Mutations of a minibinder directed at a bacterial MGMT family protein

The target was a bacterial protein of the MGMT family, possibly a single domain of it. The binding site comprised a helical surface, where nonpolar side chains lay among charged ones, and a basic segment near the N-terminus.

Target sequence: MSEKIAKKRPSKIAERGLSAKRGSPPESDSLYKRIYATVKKIPRGKVASYGQVARVAGLERHARMVGYALHALNEEDVERVPWQRVINAQGYISIRSNPMAAKIQRKLLEHEGIEFDHRDKVDFKKFGWKK

Starting binder sequence (94 residues): SERKRRANKKLYIVIASFLETIHRELVEELGGDISPEDRPLAEEVFREIDALLDSEPKEYTDEVNKRAVNLIRKASKLLKRVKKGRRARERARQ

Here is the predicted structure of the unmutated complex.
């Protein structure tokens, strides 16, 4: 039945990103770290709004900080933090990313089983993170 | 610019990671009940992904990323077809 077993290999790029992080103020590192930890808790196949992530991270009034933190992901963390699971409160992928990044985010979410309706919107009742 | 290059590299890392996921799922399908019609298509896409993942771009440009995204689109479409066909054959064997 099976003729070949495809070999999984690690990403060569991720192996080089370990210490590429550039210095930011210690306080902003702490806030971003808290945001990343929160985003990692969003289950596969679920999405959260920027405001929801901020609230769960203890940063209730700082939804914009979530966007900044995700934009600031370094090369190592961009593979490990499921940033694709964060969308806006209306159910749309943020247009602040370049168009290619938005297309990739959509494809990643579709692969996780998330459905977009005819207006490219995700239904939070069905796919929203329950935190 | 330096900002553009960094943004492109971050995007390429995401693209490559996604292709690794599809690559693994193709292994599972190729090792299972894949149709004779789909096998050569899956093997072709598998080789294309393998070739991309084994290389490292000299520069992380928009063109590099566009080519890689096109491969994601091709591979995702094929994988969906392969899974749909397998599930249909499983139901017919009930």
């Amino acid at each position: 039945m099976s003729e070949k077993i495809a070999k999984k290999r690690p990403s060569k790029i991720a192996e080089r990103g370990l210490s590429a992080k550039r210095g930011s103020p210690p306080e902003s590192d702490s806030l971003y770290k808290r945001i990343y930890a929160t985003v990692k808790k969003i289950p596969r196949g679920k999405v959260a709004s920027y405001g929801q992530v901020a609230r769960v991270a203890g940063l209730e009034r700082h939804a914009r900080m979530v966007g900044y933190a995700l934009h600031a992901l370094n090369e190592e963390d961009v593979e490990r933090v499921p940033w694709q699971r964060v969308i806006n409160a209306q159910g749309y992928i943020s247009i602040r990313s370049n168009p290619m990044a938005a297309k990739i985010q959509r494809k990643l979410l579709e692969h996780e089983g998330i459905e977009f309706d005819h207006r490219d919107k995700v239904d939070f009742k069905k796919f929203g993170w329950k935190k | 610019s330096e900002r553009k290059r960094r943004a492109n590299k971050k995007l390429y890392i995401v693209i490559a990671s996604f292709l690794e996921t599809i690559h693994r799922e193709l292994v599972e399908e190729l090792g299972g009940d894949i149709s004779p019609e789909d096998r050569p298509l899956a093997e072709e896409v598998f080789r294309e992904i393998d070739a991309l993942l084994d290389s490292e771009p000299k520069e992380y440009t928009d063109e590099v990323n566009k080519r890689a995204v096109n491969l994601i689109r091709k591979a995702s479409k094929l994988l969906k077809r392969v899974k749909k066909g397998r599930r249909a054959r499983e139901r017919a064997r009930q």

All structures and changes in binding were computed from predicted interfaces, and none was measured. In the starting complex, binder helix 1 ran across target Glu75, Val78, Trp83, Ile104 and Leu108, helix 2 approached target Arg9, and helix 3 lay over target Met100. Each design was compared with the template, the best binder up to that point, which was initially the starting sequence.

Design 1. Binder Phe18 was mutated to Tyr, Val27 to Ile and Leu79 to Val. Phe18 had rested against target Lys107, Leu108 and His111, Val27 had met target Ile5, and Leu79 had grazed His111. Given these mutations, the model expected diminished binding, and the template was kept. No reliable complex was obtained. The added hydroxyl may have suited the partly nonpolar site around Leu108 poorly, but the three changes could not be separated.

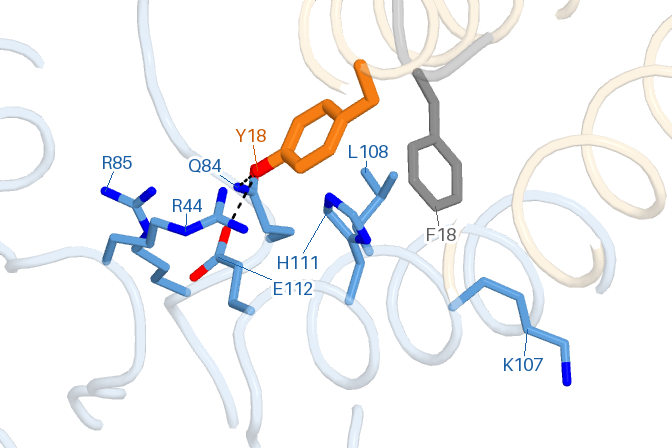
Binder Phe18 to Tyr is shown with the old side chain in gray, the new one in orange and target residues, including Lys107, Leu108 and His111, in blue. In every panel, a dashed line is a polar contact in that particular model; the text follows the consensus of the predictions, so the two can differ.

Design 2. Binder Phe18 was mutated to Leu, Glu20 to Leu and Asp62 to Ile. Phe18 had occupied the site at target Leu108, Glu20 had contacted target Ser11, and Asp62 had just reached target Met100. With these mutations present, the binder's hold was predicted to loosen, and they were discarded. The binder's placement was uncertain, so no single mutation could be blamed.

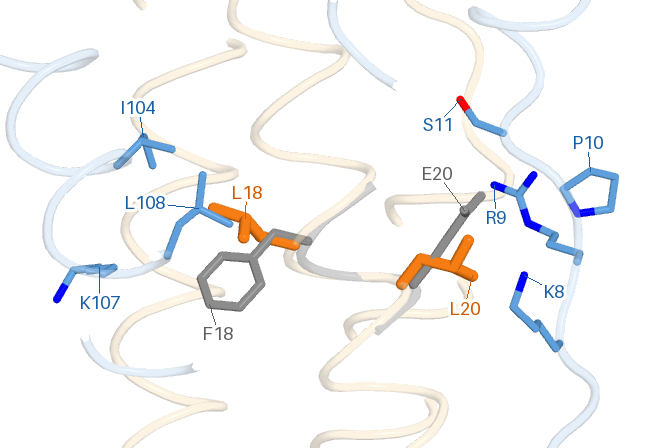
Binder Glu20 to Leu and Phe18 to Leu are shown with target Arg9, Ser11, Lys107 and Leu108.

Design 3. Binder Leu30, in helix 1 and in marginal contact with target Met1, was mutated to Ile. Introduced into this binder, the mutation was a neutral change for predicted binding and was not retained. Ile30 had no consistent partner, although the binder shifted and its Leu11 reached target Ile104. This peripheral position probably contributed little with either isomer.

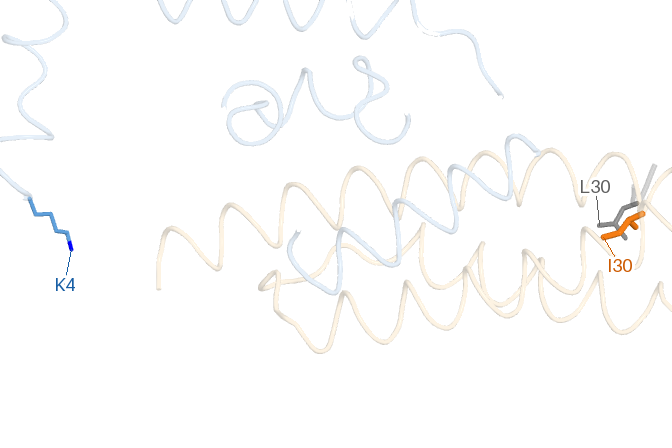
Binder Leu30 to Ile is shown with target Lys4.

Design 4. In binder helix 1, Leu11 was mutated to Met, Val14 to Ala and Gly31 to Leu. Leu11 had lain against target Met100 and Ala101, and Val14 against target Val78 and Trp83, whereas Gly31 had no regular contact. The result was predicted to be a poorer binder than the template, which was kept. The complex could not be modelled with confidence. Alanine may have left Val78 and Trp83 less well covered, though that mutation was never examined alone.

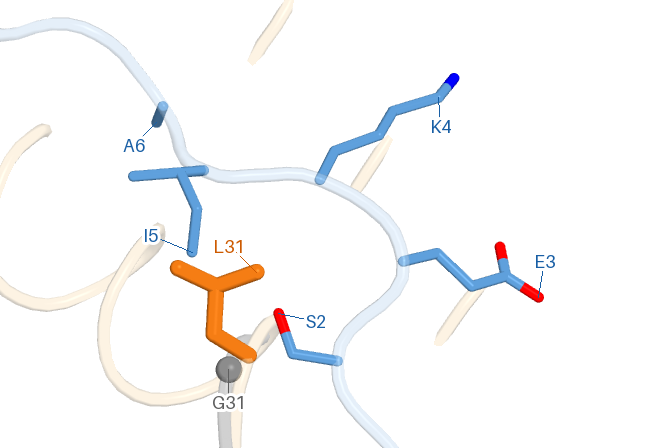
Binder Gly31 to Leu is shown with target Ser2 through Ala6.

Design 5. Binder Tyr12, which leaned on target Ile13 from helix 1, was mutated to Ile. The variant was classed as affinity-lowering in the prediction and was set aside. No dependable binding geometry emerged. A shorter, β-branched side chain may have failed to reach the surface that the aromatic ring had covered.

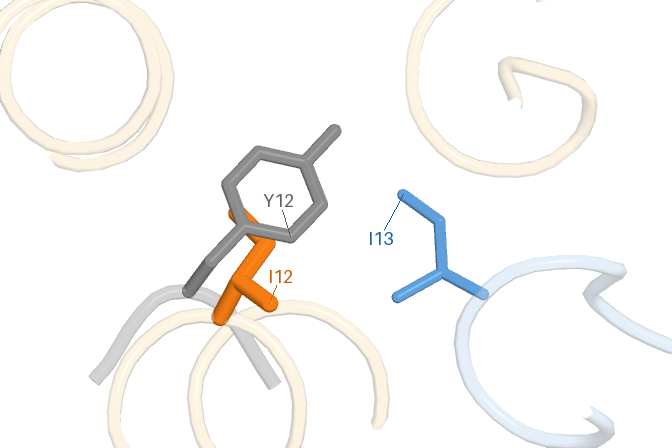
Binder Tyr12 to Ile is shown with target Ile13.

Design 6. Binder Val69, in helix 3 against target Met100 and Ile104, was mutated to Tyr. Given this mutation, the model expected greatly improved binding, and the design became the template. Tyr69 kept both partners and added target Lys103 and Lys107. Binder Leu11 also gained target Ile104, while binder Ile13 and Asn65 lost their packing against target Val78 and Met100, respectively. The larger ring probably covered surface beyond the reach of valine, including the nonpolar stems of the lysines, with its hydroxyl compatible with their charged ends.

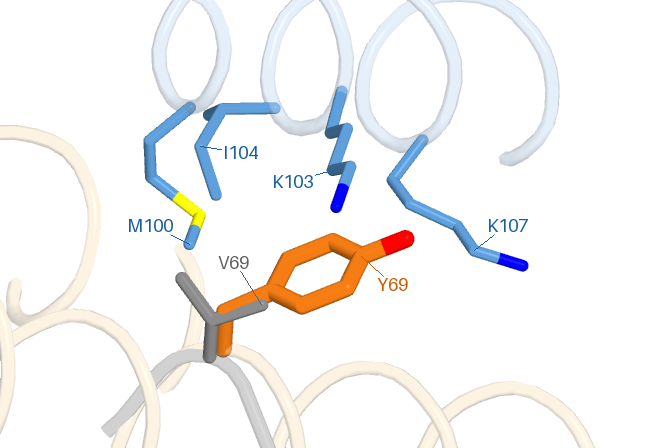
Binder Val69 to Tyr is shown with target Met100, Lys103, Ile104 and Lys107.

Design 7. Binder Leu11 was mutated to Ile, Lys66 to Gln and Ala68 to Trp. Leu11 had contacted target Met100, Ala101 and Ile104; in helix 3, Lys66 had met Met100 and Ala68 had no stable partner. With these mutations present, the binder's hold was predicted to stay about the same, and the template stood. Ile11 retained only Met100, Gln66 still touched it, and Trp68 did not engage the target. The contacts did not explain why the reduced packing at position 11 carried no evident cost.

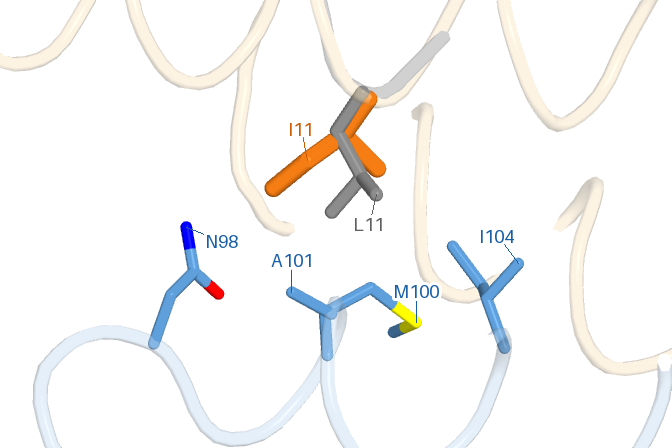
Binder Leu11 to Ile is shown with target Asn98, Met100, Ala101 and Ile104.

Design 8. Binder Lys9 was mutated to Tyr, Lys10 to Arg and Asn65 to His. In helix 1, Lys9 had formed a salt bridge with target Glu75, and Lys10 had hydrogen-bonded to the backbone of target His71 and Leu73. Asn65, in helix 3, had only brushed target Met100. Introduced together, the mutations were a large setback for predicted binding and were dropped. The binder could not be placed reliably. Tyrosine lacked the charge to pair with Glu75, and the bulkier arginine may have fitted the backbone site poorly, but neither effect was isolated.

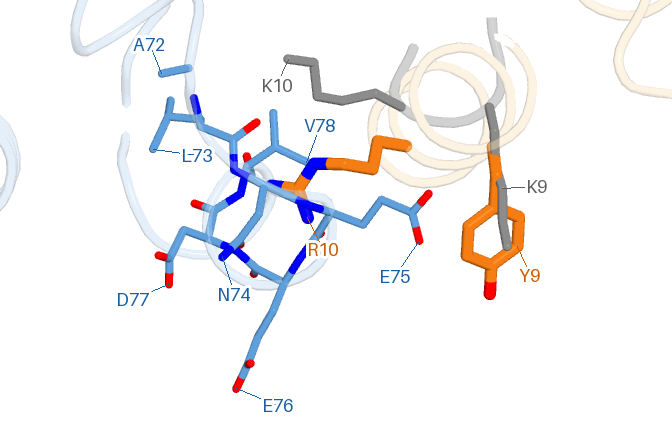
Binder Lys9 to Tyr and Lys10 to Arg are shown with target Leu73, Asn74 and Glu75.

Design 9. Binder Arg24, a helix 1 residue without a persistent target contact, was mutated to Asn. The model rated this a likely better binder than the template, which it replaced. Asn24 lay against target Lys8 and hydrogen-bonded to the backbone of target Arg9. The binder shifted, bringing its His23 onto Arg9 and its Val27 onto target Ala6 and Lys8. Exchanging a long cation for a short, neutral amide probably let the basic N-terminal segment settle closer.

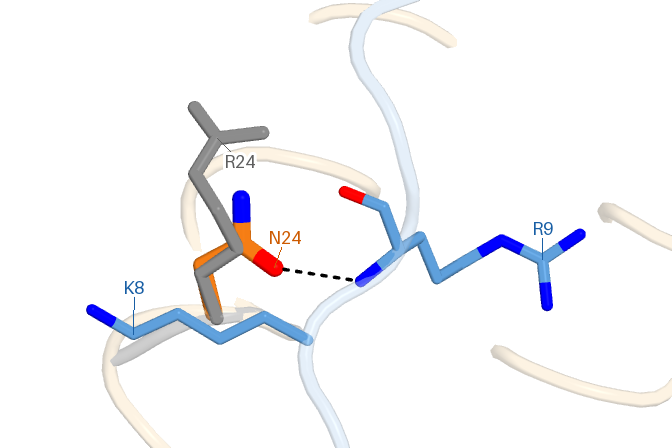
Binder Arg24 to Asn is shown with target Lys8 and Arg9.

Design 10. Binder Lys9 was mutated to His, Phe18 to Ser and Phe46 to Tyr. Lys9 had paired with target Glu75, Phe18 had covered target Lys107, Leu108 and His111, and Phe46, in helix 2, had touched target Ala6. The variant was classed as strongly affinity-lowering in the prediction and was rejected. His9 touched Glu75 without a salt bridge, and Ser18 scarcely reached Leu108. Tyr46 kept Ala6 and added a hydrogen bond to the backbone of target Lys7, while binder Lys10 and Ile13 gained some packing. The lost charge pair and nonpolar cover plausibly outweighed these gains.

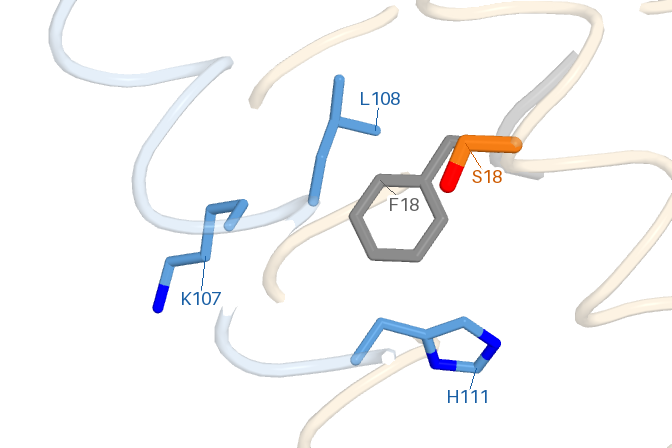
Binder Phe18 to Ser is shown with target Lys107, Leu108 and His111.

Design 11. Binder Phe18 was mutated to Gln, Asn65 to Leu and Tyr69 to Glu. Phe18 and Tyr69 had together spanned the target helix from Met100 to His111, with Asn65 at the edge of Met100. Given these mutations, the model expected greatly diminished binding, and the template was kept. No trustworthy arrangement was found. Replacing both rings with polar side chains probably removed packing that a glutamate near the target lysines could not make up for.

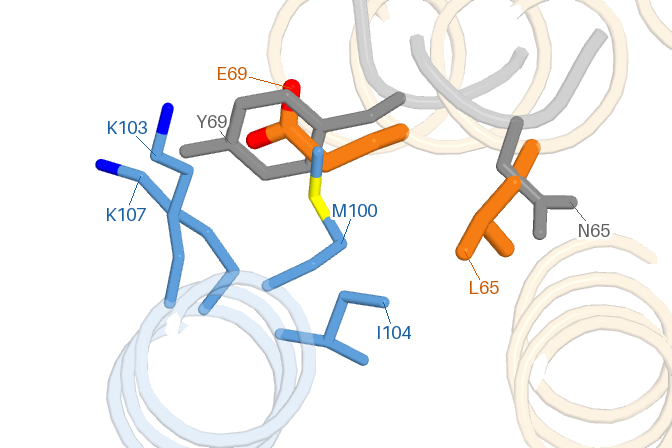
Binder Tyr69 to Glu and Asn65 to Leu are shown with target Met100, Lys103, Ile104 and Lys107.

Design 12. Binder Arg73, in helix 3 and lightly touching target Lys107, was mutated to Asp. With this mutation present, the binder's hold was predicted to remain much as before, so the template was unchanged. Asp73 packed against Lys107 and formed a salt bridge with it, and binder Lys66 settled onto target Met100. The charge pair may have gained little over the hydration it displaced.

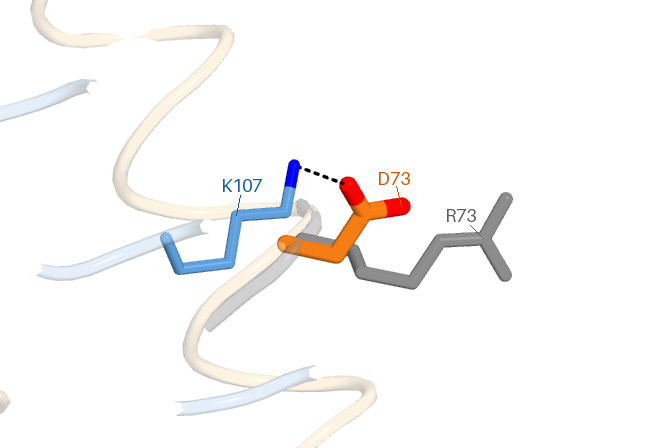
Binder Arg73 to Asp is shown with target Lys107.

Design 13. Binder Ile15, which contacted target Ile104 from helix 1, was mutated to Ser. Introduced alone, the mutation was neutral for predicted binding and was not adopted. Ser15 made only a glancing contact with Ile104. Binder Leu11 and other neighbors may have covered that residue sufficiently.

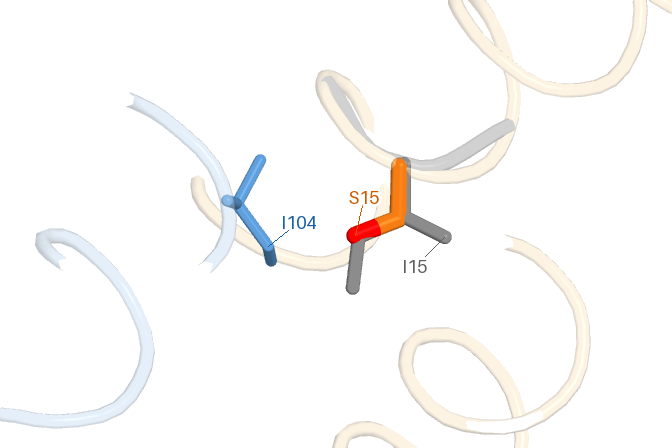
Binder Ile15 to Ser is shown with target Ile104.

Design 14. Binder Lys66, in helix 3 at the margin of target Met100, was mutated to Gln. The predicted binding was on par with that of the template, which was kept. Gln66 rested more fully on Met100, while binder Arg73 came near the like-charged target Lys107. These effects may have been small or may have cancelled.

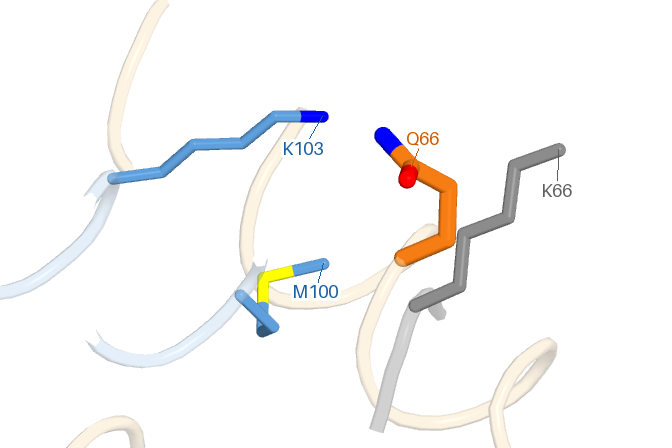
Binder Lys66 to Gln is shown with target Met100 and Lys103.

Design 15. Binder Ile15 was mutated to Ser, Phe46 to Val and Arg73 to Asp. The old residues had touched target Ile104, Ala6 and, faintly, Lys107, respectively. The variant was classed as affinity-enhancing in the prediction and became the template. Ser15 and Val46 only skimmed their partners, whereas Asp73 formed a salt bridge with Lys107. Binder Glu20 gained packing and a salt bridge with target Lys12, and binder Glu28 lost its packing against target Lys8. Because Ser15 and Asp73 had each been neutral alone, the gain probably arose from Val46 or from the combination.

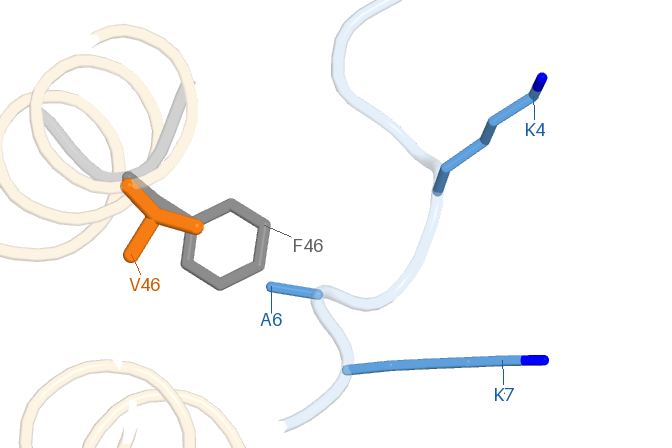
Binder Phe46 to Val is shown with target Lys4, Ala6 and Lys7.

Design 16. Binder Phe18, still against target Lys107, Leu108 and His111, was mutated to Leu. Given this mutation, the model expected essentially unaltered binding, and the template was kept. Leu18 preserved the same partners. Binder Val14, Thr21 and Tyr69 gained contact with target Leu108, His111 and Ile104, respectively, while binder Glu20 lost its salt bridge to target Lys12. A sizeable nonpolar side chain thus seemed sufficient in this template, even without a ring.

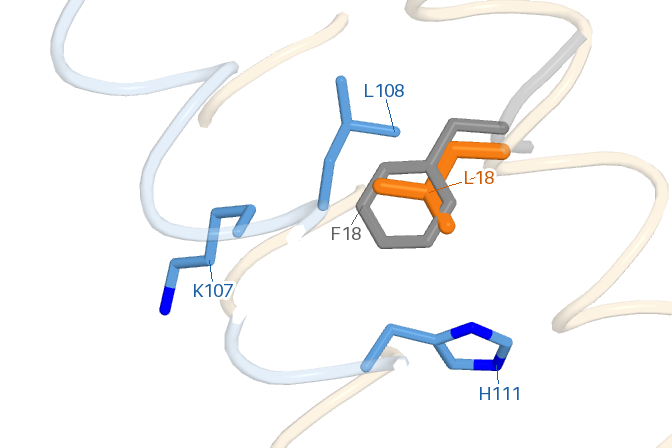
Binder Phe18 to Leu is shown with target Lys107, Leu108 and His111.

The best binder overall was design 15, which carried Ile15 to Ser, Arg24 to Asn, Phe46 to Val, Val69 to Tyr and Arg73 to Asp. It was predicted to bind far better than the starting sequence, and its interface was modelled with confidence.

Final binder sequence: SERKRRANKKLYIVSASFLETIHNELVEELGGDISPEDRPLAEEVVREIDALLDSEPKEYTDEVNKRAYNLIDKASKLLKRVKKGRRARERARQ

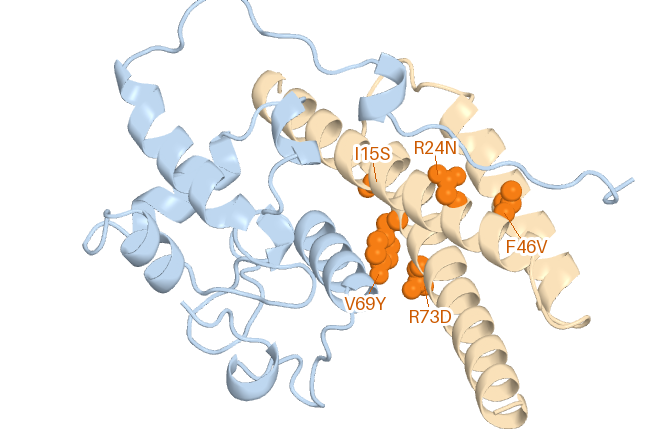
The final complex is shown with the target in pale blue, the binder in pale orange and the side chains that differ from the start as orange spheres.

The predictions favored broad nonpolar coverage of the target's helical surface. The clearest gain came from tyrosine at binder position 69, against target Met100, Lys103 and Lys107. Phe or Leu at position 18 covered target Leu108, binder Leu11 covered target Met100, Ala101 and Ile104, and binder Val14 covered target Val78 and Trp83. Positions 15, 30 and 66 tolerated the substitutions tried.

Around this core, the favored design matched the target's local charge. Binder Lys9 paired with target Glu75, and binder Lys10 bonded to the nearby backbone. The basic N-terminal segment favored a short, neutral hydrogen-bonding residue at position 24 and was also met by binder Glu20, Glu28, Asp50 and Asp54. An extra salt bridge, as from binder Asp73, was not sufficient alone. The predictions argued against arginine at position 24 and isoleucine in place of binder Tyr12. Less certainly, since these mutations came only in groups, they disfavored replacing the lysines at positions 9 and 10, shrinking position 14, or placing polar residues at position 18 or glutamate at position 69.